This site on the iron ABC transporter substrate-binding protein of an unclassified Picosynechococcus posed a mixed chemical problem. Its strands, loops and helical residues placed carboxylates and amides beside small hydrophobic patches, so an antibody had to cover nonpolar surface while compensating polar groups for the water they lost. All structures and binding outcomes described here were computed, not measured.

Target sequence: MANITYVPANKDVIAADGANLREKALQNGVDLYTFGGKLMNCGGVGQCGTCIVEILEGMENLSPKTDFEERRLKRKPPTYRLACQTLAHGDVVVKTKP

Starting antibody Fv: VH: QVQLVQSGAEVKKPGASVKVSCKAFGYISDNYFIHWVRQAPGQGLEWVGWILPSTGKTKYAQKFQGRVTMTRDTSISTAYMELSRLRSDDTAVYYCARLDIFPEQDKSIVWGQGTMVTVSS VL: DIQMTQSPSSVSASVGDRVTIACRASQDIIKLLNWYQQRPGKAPQLLIYAADKLASGVPSRFSGSGSGTDFTLTINSLQPEDFATYYCQQTYSSVRTFGGGTKLEIK

Predicted structure:
């Protein structure tokens, strides 16, 4: 089980091991996108890069960065991930819209 | 800018508890972790745990699990660390601090001034 | 917990010298490592974050390097105010850990 905490929304989500951060955010009403009404939904394939989150705690509990994440986030701090590409295998605190 | 101001020094007997406060001044987001770190005289830094004020979520070092409780009162921007069943080797300066990695929108690491806790018979 | 091992535990050096301090993590922490300076009687102060990024206001004679498990703090041309104790800290795990410290003393 993984406890995924989304901030600033302050949502705690208990999920199965390997839960997708984007899917769990959307299922629980957590807004990942800064652009209102924007539906750049890449379906988890990492093509759009609009689901950027910052990992505040629990980096050790996440799946490795994908090749797309490495390219898209090259100029971002090492704590930045694409929610659609990131699986949680343990507790994590995720900052949306960083 | 953020400033962390801690409560004053404490002298305690073995077996007692101590509760140290850490009040934040300046612009404060409840989404920043407050860490507690201690340092025994002449020794290195030892991480005790953190609290996320926005949710009350905590994490403690295994050594302190069962003896430490971290809480907060967001209405007065104050975090607390309570350490129970004190022993002489708990004598240390206790710091509260903001120690997280600086993301592009969060540019400060801040330490409180420290609180000396002395445990003696 | 991730163990952080600093070496050396102390070093004696003269003003103007170049000093390197090593920090090794017990597992891969990518670049999530900070360096702190602590003068006697004072709270620690951040020098380096994310292994190699200089904190605001820190002189350029300080630099950090490394990734994975092996990290180095370098001080070029030591100044009198640099005689202090230096700590590394990993920020990869939610359970933070510090290195044991390196005391830099005047020769």
């Amino acid at each position: 089980m993984a406890n995924i905490t989304y901030v600033p929304a302050n949502k705690d989500v208990i999920a199965a091991d390997g839960a997708n951060l984007r899917e769990k955010a959307l299922q629980n009403g957590v807004d990942l996108y800064t652009f209102g009404g924007k539906l750049m939904n890449c379906g988890g394939v990492g093509q759009c890069g609009t689901c950027i989150v910052e990992i505040l705690e629990g980096m050790e509990n996440l799946s490795p960065k994908t090749d797309f994440e490495e390219r898209r986030l090259k100029r971002k701090p090492p704590t930045y991930r694409l929610a659609c590409q990131t699986l949680a295998h343990g507790d994590v605190v995720v900052k949306t819209k960083p | 800018q953020v400033q962390l101001v801690q409560s004053g020094a404490e002298v305690k007997k073995p077996g007692a508890s101590v509760k140290v406060s850490c009040k934040a001044f300046g612009y404060i987001s409840d989404n920043y972790f407050i860490h507690w770190v201690r340092q025994a005289p002449g020794q290195g830094l030892e991480w005790v745990g953190w609290i996320l004020p926005s949710t009350g979520k905590t994490k403690y070092a295994q050594k302190f699990q069962g003896r430490v409780t971290m809480t907060r009162d967001t209405s007065i921007s104050t975090a607390y660390m309570e350490l129970s069943r004190l022993r002489s080797d708990d004598t240390a300066v206790y710091y509260c601090a903001r120690l997280d990695i600086f993301p592009e929108q969060d540019k400060s690491i801040v330490w409180g001034q420290g609180t000396m806790v002395t445990v003696s018979s | 917990d991730i163990q952080m091992t600093q070496s050396p535990s102390s070093v004696s050096a003269s003003v103007g010298d170049r000093v390197t301090i090593a920090c090794r993590a017990s597992q891969d922490i990518i670049k999530l490592l900070n360096w702190y300076q602590q003068r006697p009687g004072k709270a620690p102060q951040l020098l380096i974050y994310a292994a190699d990024k200089l904190a605001s206001g820190v002189p350029s004679r300080f630099s950090g390097s490394g990734s994975g498990t092996d990290f180095t703090l370098t001080i070029n041309s030591l100044q009198p105010e640099d005689f202090a104790t230096y700590y590394c800290q990993q920020t990869y795990s939610s359970v933070r850990t510090f290195g044991g410290g390196t005391k830099l003393e005047i020769k």

Numbering runs sequentially along each chain. Binder residues are marked VH or VL, and unmarked residues belong to the target. Each mutant was made from the running best and compared with it.

## Mutant 1

VH K57->T + VL Y92->V + VL R96->F altered three contacts. The lysine had hydrogen-bonded to N3 and T5 and touched V93, the tyrosine had covered M59 and E60, and the arginine had paired with E57. The mutant ranked far worse and could not be placed reliably. Lost polar partners were a plausible cause, although no substitution was isolated.

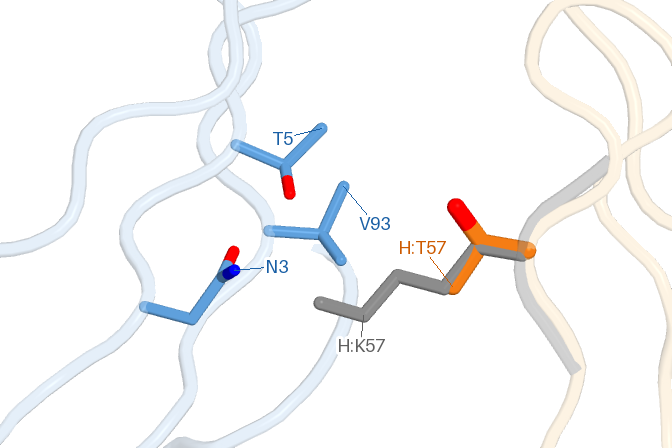
VH K57->T on the earlier pose near N3, T5 and V93, with the old side chain gray, the new one orange and target residues blue. Here and below, any dashes link polar atoms that lie close in one sampled model; some don't hold up in repeat predictions, and the text doesn't count them.

## Mutant 2

VH F102->L + VH P103->L + VH E104->P changed a CDR-H3 stretch that had only grazed E54, K76 and Y80. The ranking held about level. VH L103 rested on P77 and VH L102 brushed E54 and K95, apparently without net benefit.

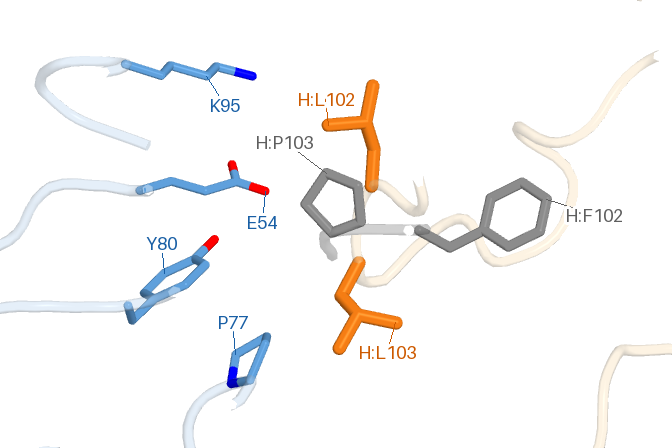
VH F102->L + VH P103->L with E54, P77, Y80 and K95.

## Mutant 3

VL R96->N replaced only the arginine salt-bridged to E57. The modelled interface deteriorated sharply, leaving no dependable pose. Asparagine, shorter and neutral, probably could not compensate that carboxylate.

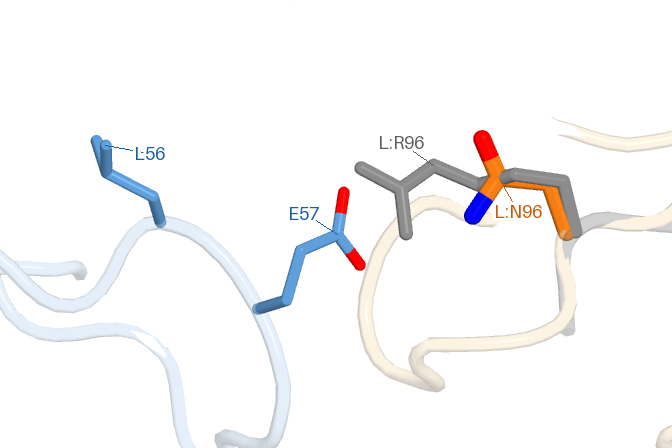
VL R96->N on the earlier pose near L56 and E57.

## Mutant 4

VH I28->N + VH L99->R + VH I101->V changed residues lacking stable target contacts. This mutant came out ahead in the prediction and became the running best. VH R99 formed a salt bridge with E54, VH K57 gained one with D12, and VH D100 no longer lay close to the like-charged E57. Better charge matching probably helped, though the three substitutions were not separated.

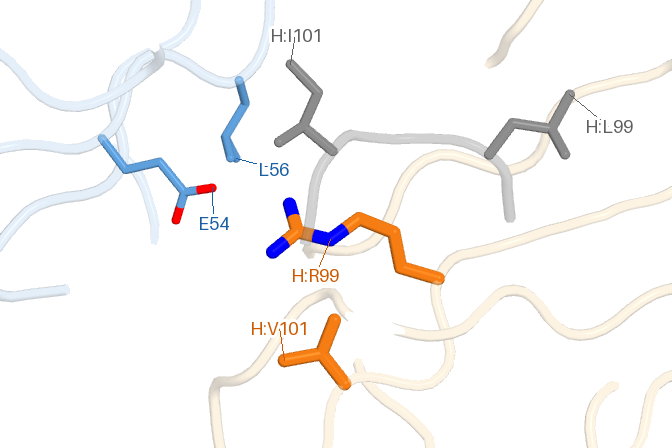
VH L99->R + VH I101->V near E54 and L56, with the old binder overlaid on the new pose.

## Mutant 5

In VH E104->M + VL Y92->R + VL S93->Y, the glutamate had lacked a stable partner, the tyrosine had covered M59 and E60, and the serine had hydrogen-bonded to E60. The prediction was essentially tied. The antibody adopted a different pose, in which a salt bridge from VL R92 to D17 may have offset the lost contacts.

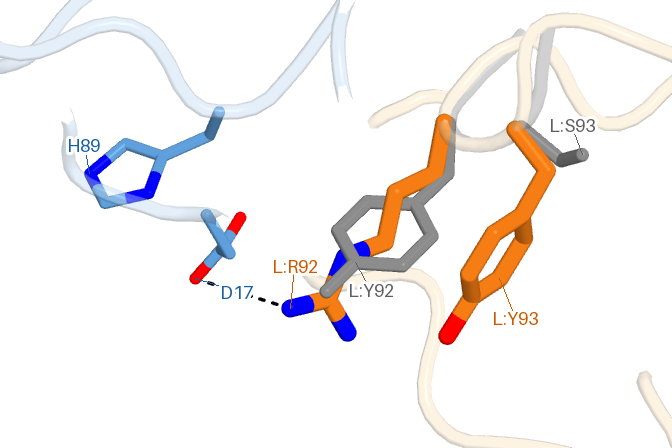
VL Y92->R + VL S93->Y near D17 and H89, with the old binder overlaid on the new pose.

## Mutant 6

VH L52->V + VH K57->N + VL S94->D replaced a leucine grazing V7 and V93, a lysine contacting T5 and D12, and a serine hydrogen-bonded to E57, G58 and E60. The mutant fell far behind in the prediction, with no trustworthy pose. An aspartate between two target glutamates was probably repelled, and losing the lysine may have added to the cost.

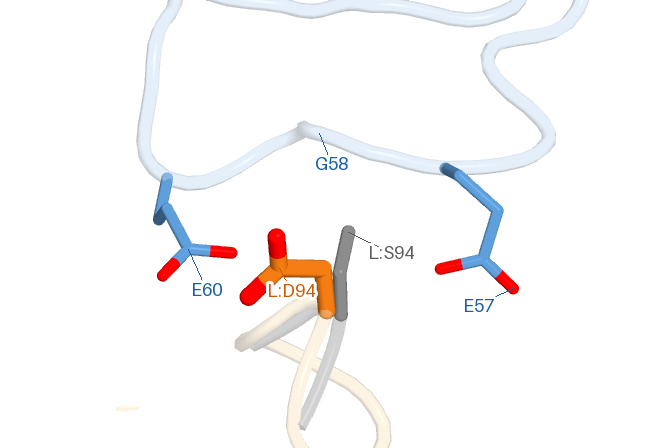
VL S94->D on the earlier pose near E57, G58 and E60.

## Mutant 7

VH P103->L replaced a proline with no persistent target contact. The modelled interface improved greatly, and the substitution was carried forward. The leucine merely brushed K95, but VH R99 exchanged E54 for the L56 backbone, and VH K57 moved from D12 toward N3 and V93. Removing proline's backbone constraint may have let the loop settle differently. The same substitution had brought no gain in mutant 2, with different neighbours and without VH R99.

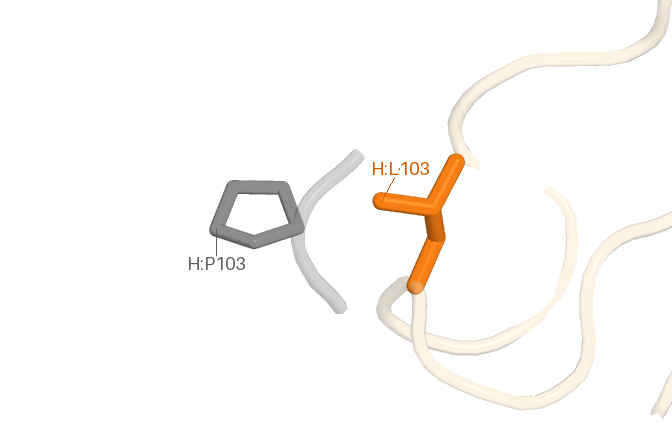
VH P103->L, with the old binder overlaid on the new pose.

## Mutant 8

VH R99->H replaced an arginine that by then engaged both the L56 backbone and the E57 carboxylate. It ranked worse. Histidine held neither contact, presumably because it is shorter and mostly uncharged.

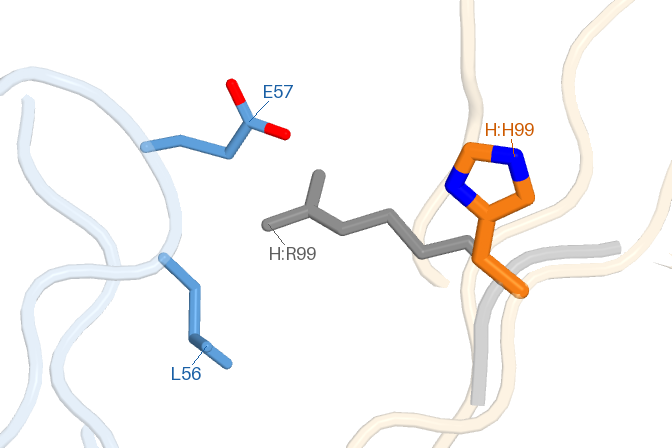
VH R99->H beside L56 and E57.

## Mutant 9

VL L32->A shortened a leucine lying against M59 and T79. The modelled interface deteriorated. Alanine made no lasting contact, suggesting that this patch needed a larger nonpolar side chain.

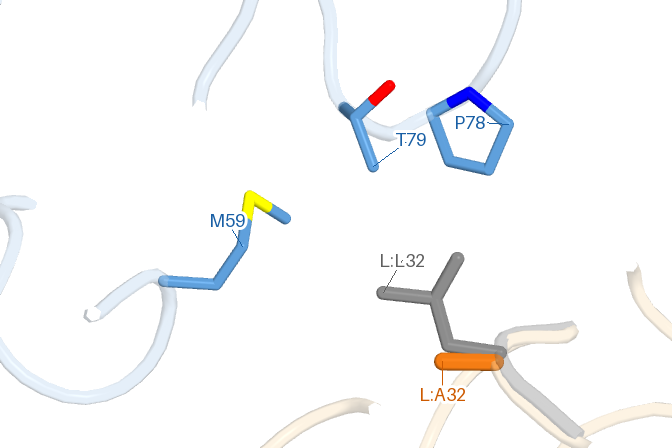
VL L32->A with M59, P78 and T79.

## Mutant 10

In VH N31->Y + VH P53->M + VH K57->L, the asparagine had touched P8, the proline had lacked a partner, and the lysine had engaged N3, T5 and V93. The mutant ranked better and became the running best. VH Y31 lay against P8 and N10, hydrogen-bonding to N10 and the P8 backbone. VH L57 rested on T5, while VH M53 found no stable contact. Tyrosine's ring and hydroxyl plausibly suited this partly polar patch, although its contribution was not isolated.

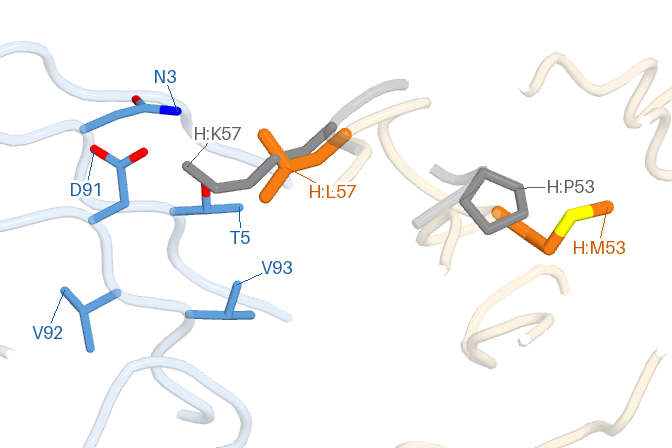
VH K57->L + VH P53->M with N3, T5, D91, V92 and V93.

## Mutant 11

VH Y31->T + VH W50->Y + VH R99->Y replaced the tyrosine on P8 and N10, the tryptophan against E57, and the arginine engaging L56 and E57. It came out far behind in the prediction. VH T31 touched only V7, VH Y50 still met E57, and VH Y99 was disengaged. The lost hydrogen bonds and charge pair probably outweighed a new salt bridge from VH K59 to D91.

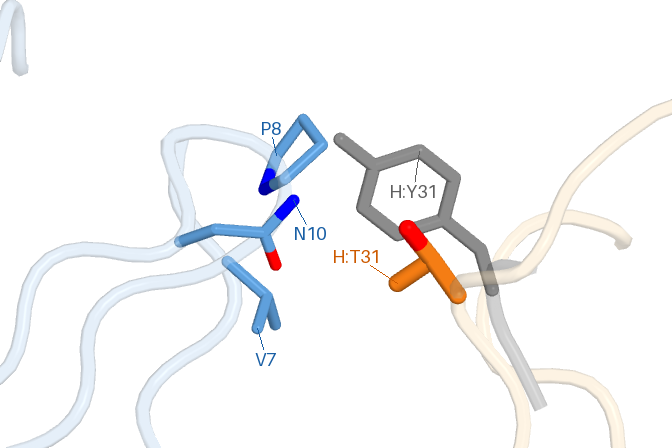
VH Y31->T near V7, P8 and N10.

## Mutant 12

VH S54->T + VH F102->Y + VL S94->N changed, respectively, a hydrogen-bond partner of N10, a ring on P8, and the serine bonded to E57, G58 and E60. The mutant ranked worse. VH T54 retained N10 and the VH Y102 backbone bonded to K95. VL N94 reached D91 but touched E57 without a hydrogen bond. Losing that bond or the P8 contact may have mattered more than the additions.

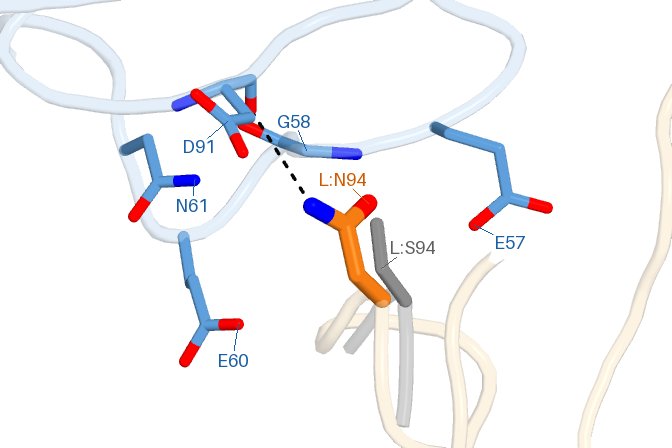
VL S94->N with E57, G58, E60, N61 and D91.

## Mutant 13

VH F102->L exchanged the ring on P8 for an aliphatic side chain. The ranking scarcely moved. Leucine only skimmed P8 and K95, so close packing here appeared dispensable.

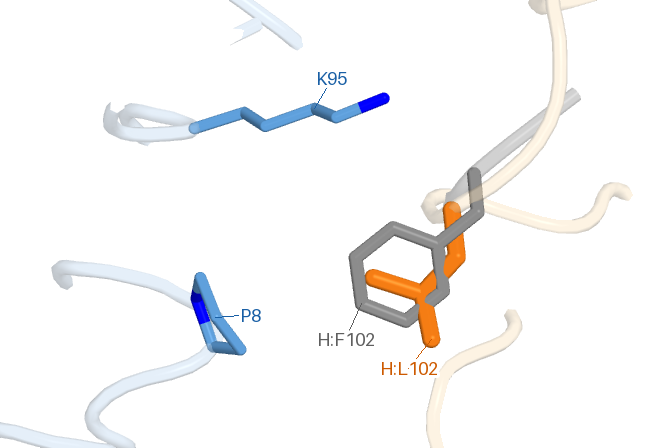
VH F102->L near P8 and K95.

## Mutant 14

VL I30->V trimmed a side chain resting on P78. The modelled interface neither improved nor deteriorated appreciably. Valine kept the contact, suggesting that the extra carbon contributed little.

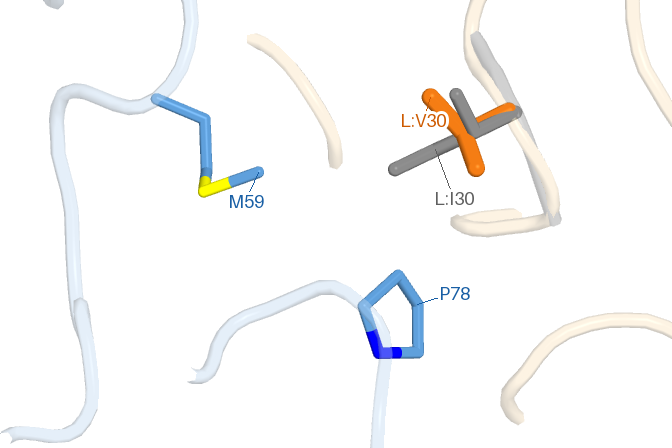
VL I30->V beside M59 and P78.

## Mutant 15

VH F102->W enlarged the ring on P8. It finished about even in the prediction. Tryptophan reached both P8 and K95, but this position seemed indifferent to hydrophobic bulk.

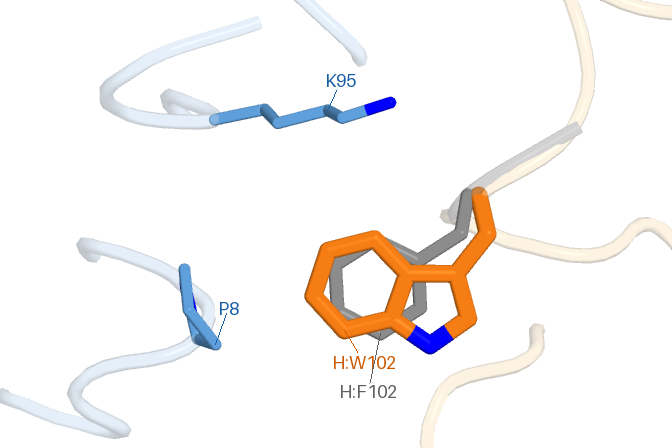
VH F102->W with P8 and K95.

## Mutant 16

VH W50->Y + VH T55->L + VH R99->L replaced the tryptophan against E57, the threonine against N10, and the arginine engaging L56 and E57. The modelled interface deteriorated severely. The first two positions kept their contacts, but VH L99 had none, and hydrogen bonds from VH Y31 to N10 and VL S94 to E60 disappeared. Arginine loss was again a likely cause, although VH W50->Y, shared with mutant 11, could also have contributed.

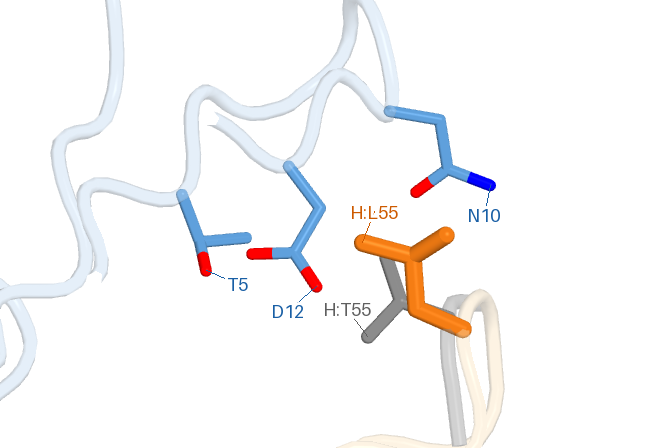
VH T55->L near T5, N10 and D12.

## Mutant 17

VH S54->D + VL Y92->R + VL R96->E changed the serine bonded to N10, the tyrosine over M59 and E60, and the arginine paired with E57. The mutant ranked far worse, and its placement was uncertain. Charge reversal opposite E57 was the likeliest explanation, consistent with mutant 3.

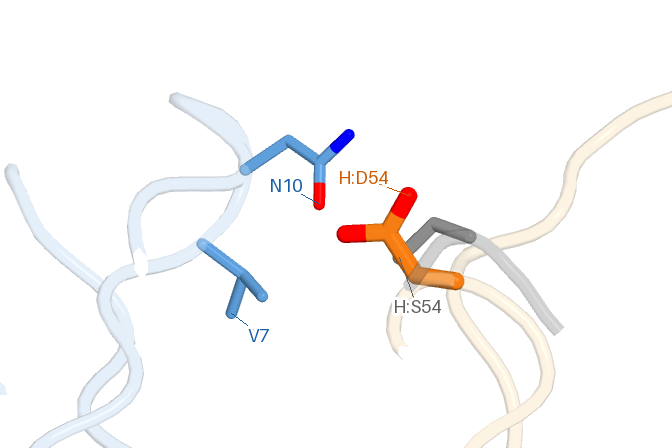
VH S54->D near V7 and N10.

## The final design

Mutant 10 was the overall best, ranking far better than the start with a confidently predicted interface. It carried VH I28->N + VH N31->Y + VH P53->M + VH K57->L + VH L99->R + VH I101->V + VH P103->L, with VL unchanged.

Final sequence: VH: QVQLVQSGAEVKKPGASVKVSCKAFGYNSDYYFIHWVRQAPGQGLEWVGWILMSTGLTKYAQKFQGRVTMTRDTSISTAYMELSRLRSDDTAVYYCARRDVFLEQDKSIVWGQGTMVTVSS VL: DIQMTQSPSSVSASVGDRVTIACRASQDIIKLLNWYQQRPGKAPQLLIYAADKLASGVPSRFSGSGSGTDFTLTINSLQPEDFATYYCQQTYSSVRTFGGGTKLEIK

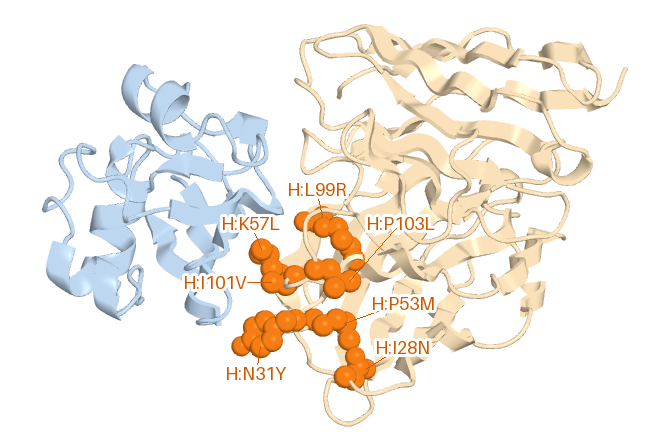
The final complex, with the target pale blue, the binder pale orange and side chains differing from the start as orange spheres.

The predictions favored a binder organized around E57, with arginines at VL 96 and VH 99 to pair with its charge, a small hydrogen-bonding serine at VL 94, and the aromatic VH F33 and VH W50 alongside. Single substitutions supported both arginines, a leucine at VL 32 to cover the M59 patch, and leucine over proline at VH 103 in the loop containing VH R99. Tyrosine at VH 31, spanning P8 and N10, also appeared favorable, though only in combined substitutions.

VH 102 and VL 30 tolerated other hydrophobic residues, and VH 57 did not require a positive charge. The predictions disfavored removing either arginine or shrinking VL L32 to alanine and, on the evidence of combined mutants, placing acidic side chains near E57 and E60.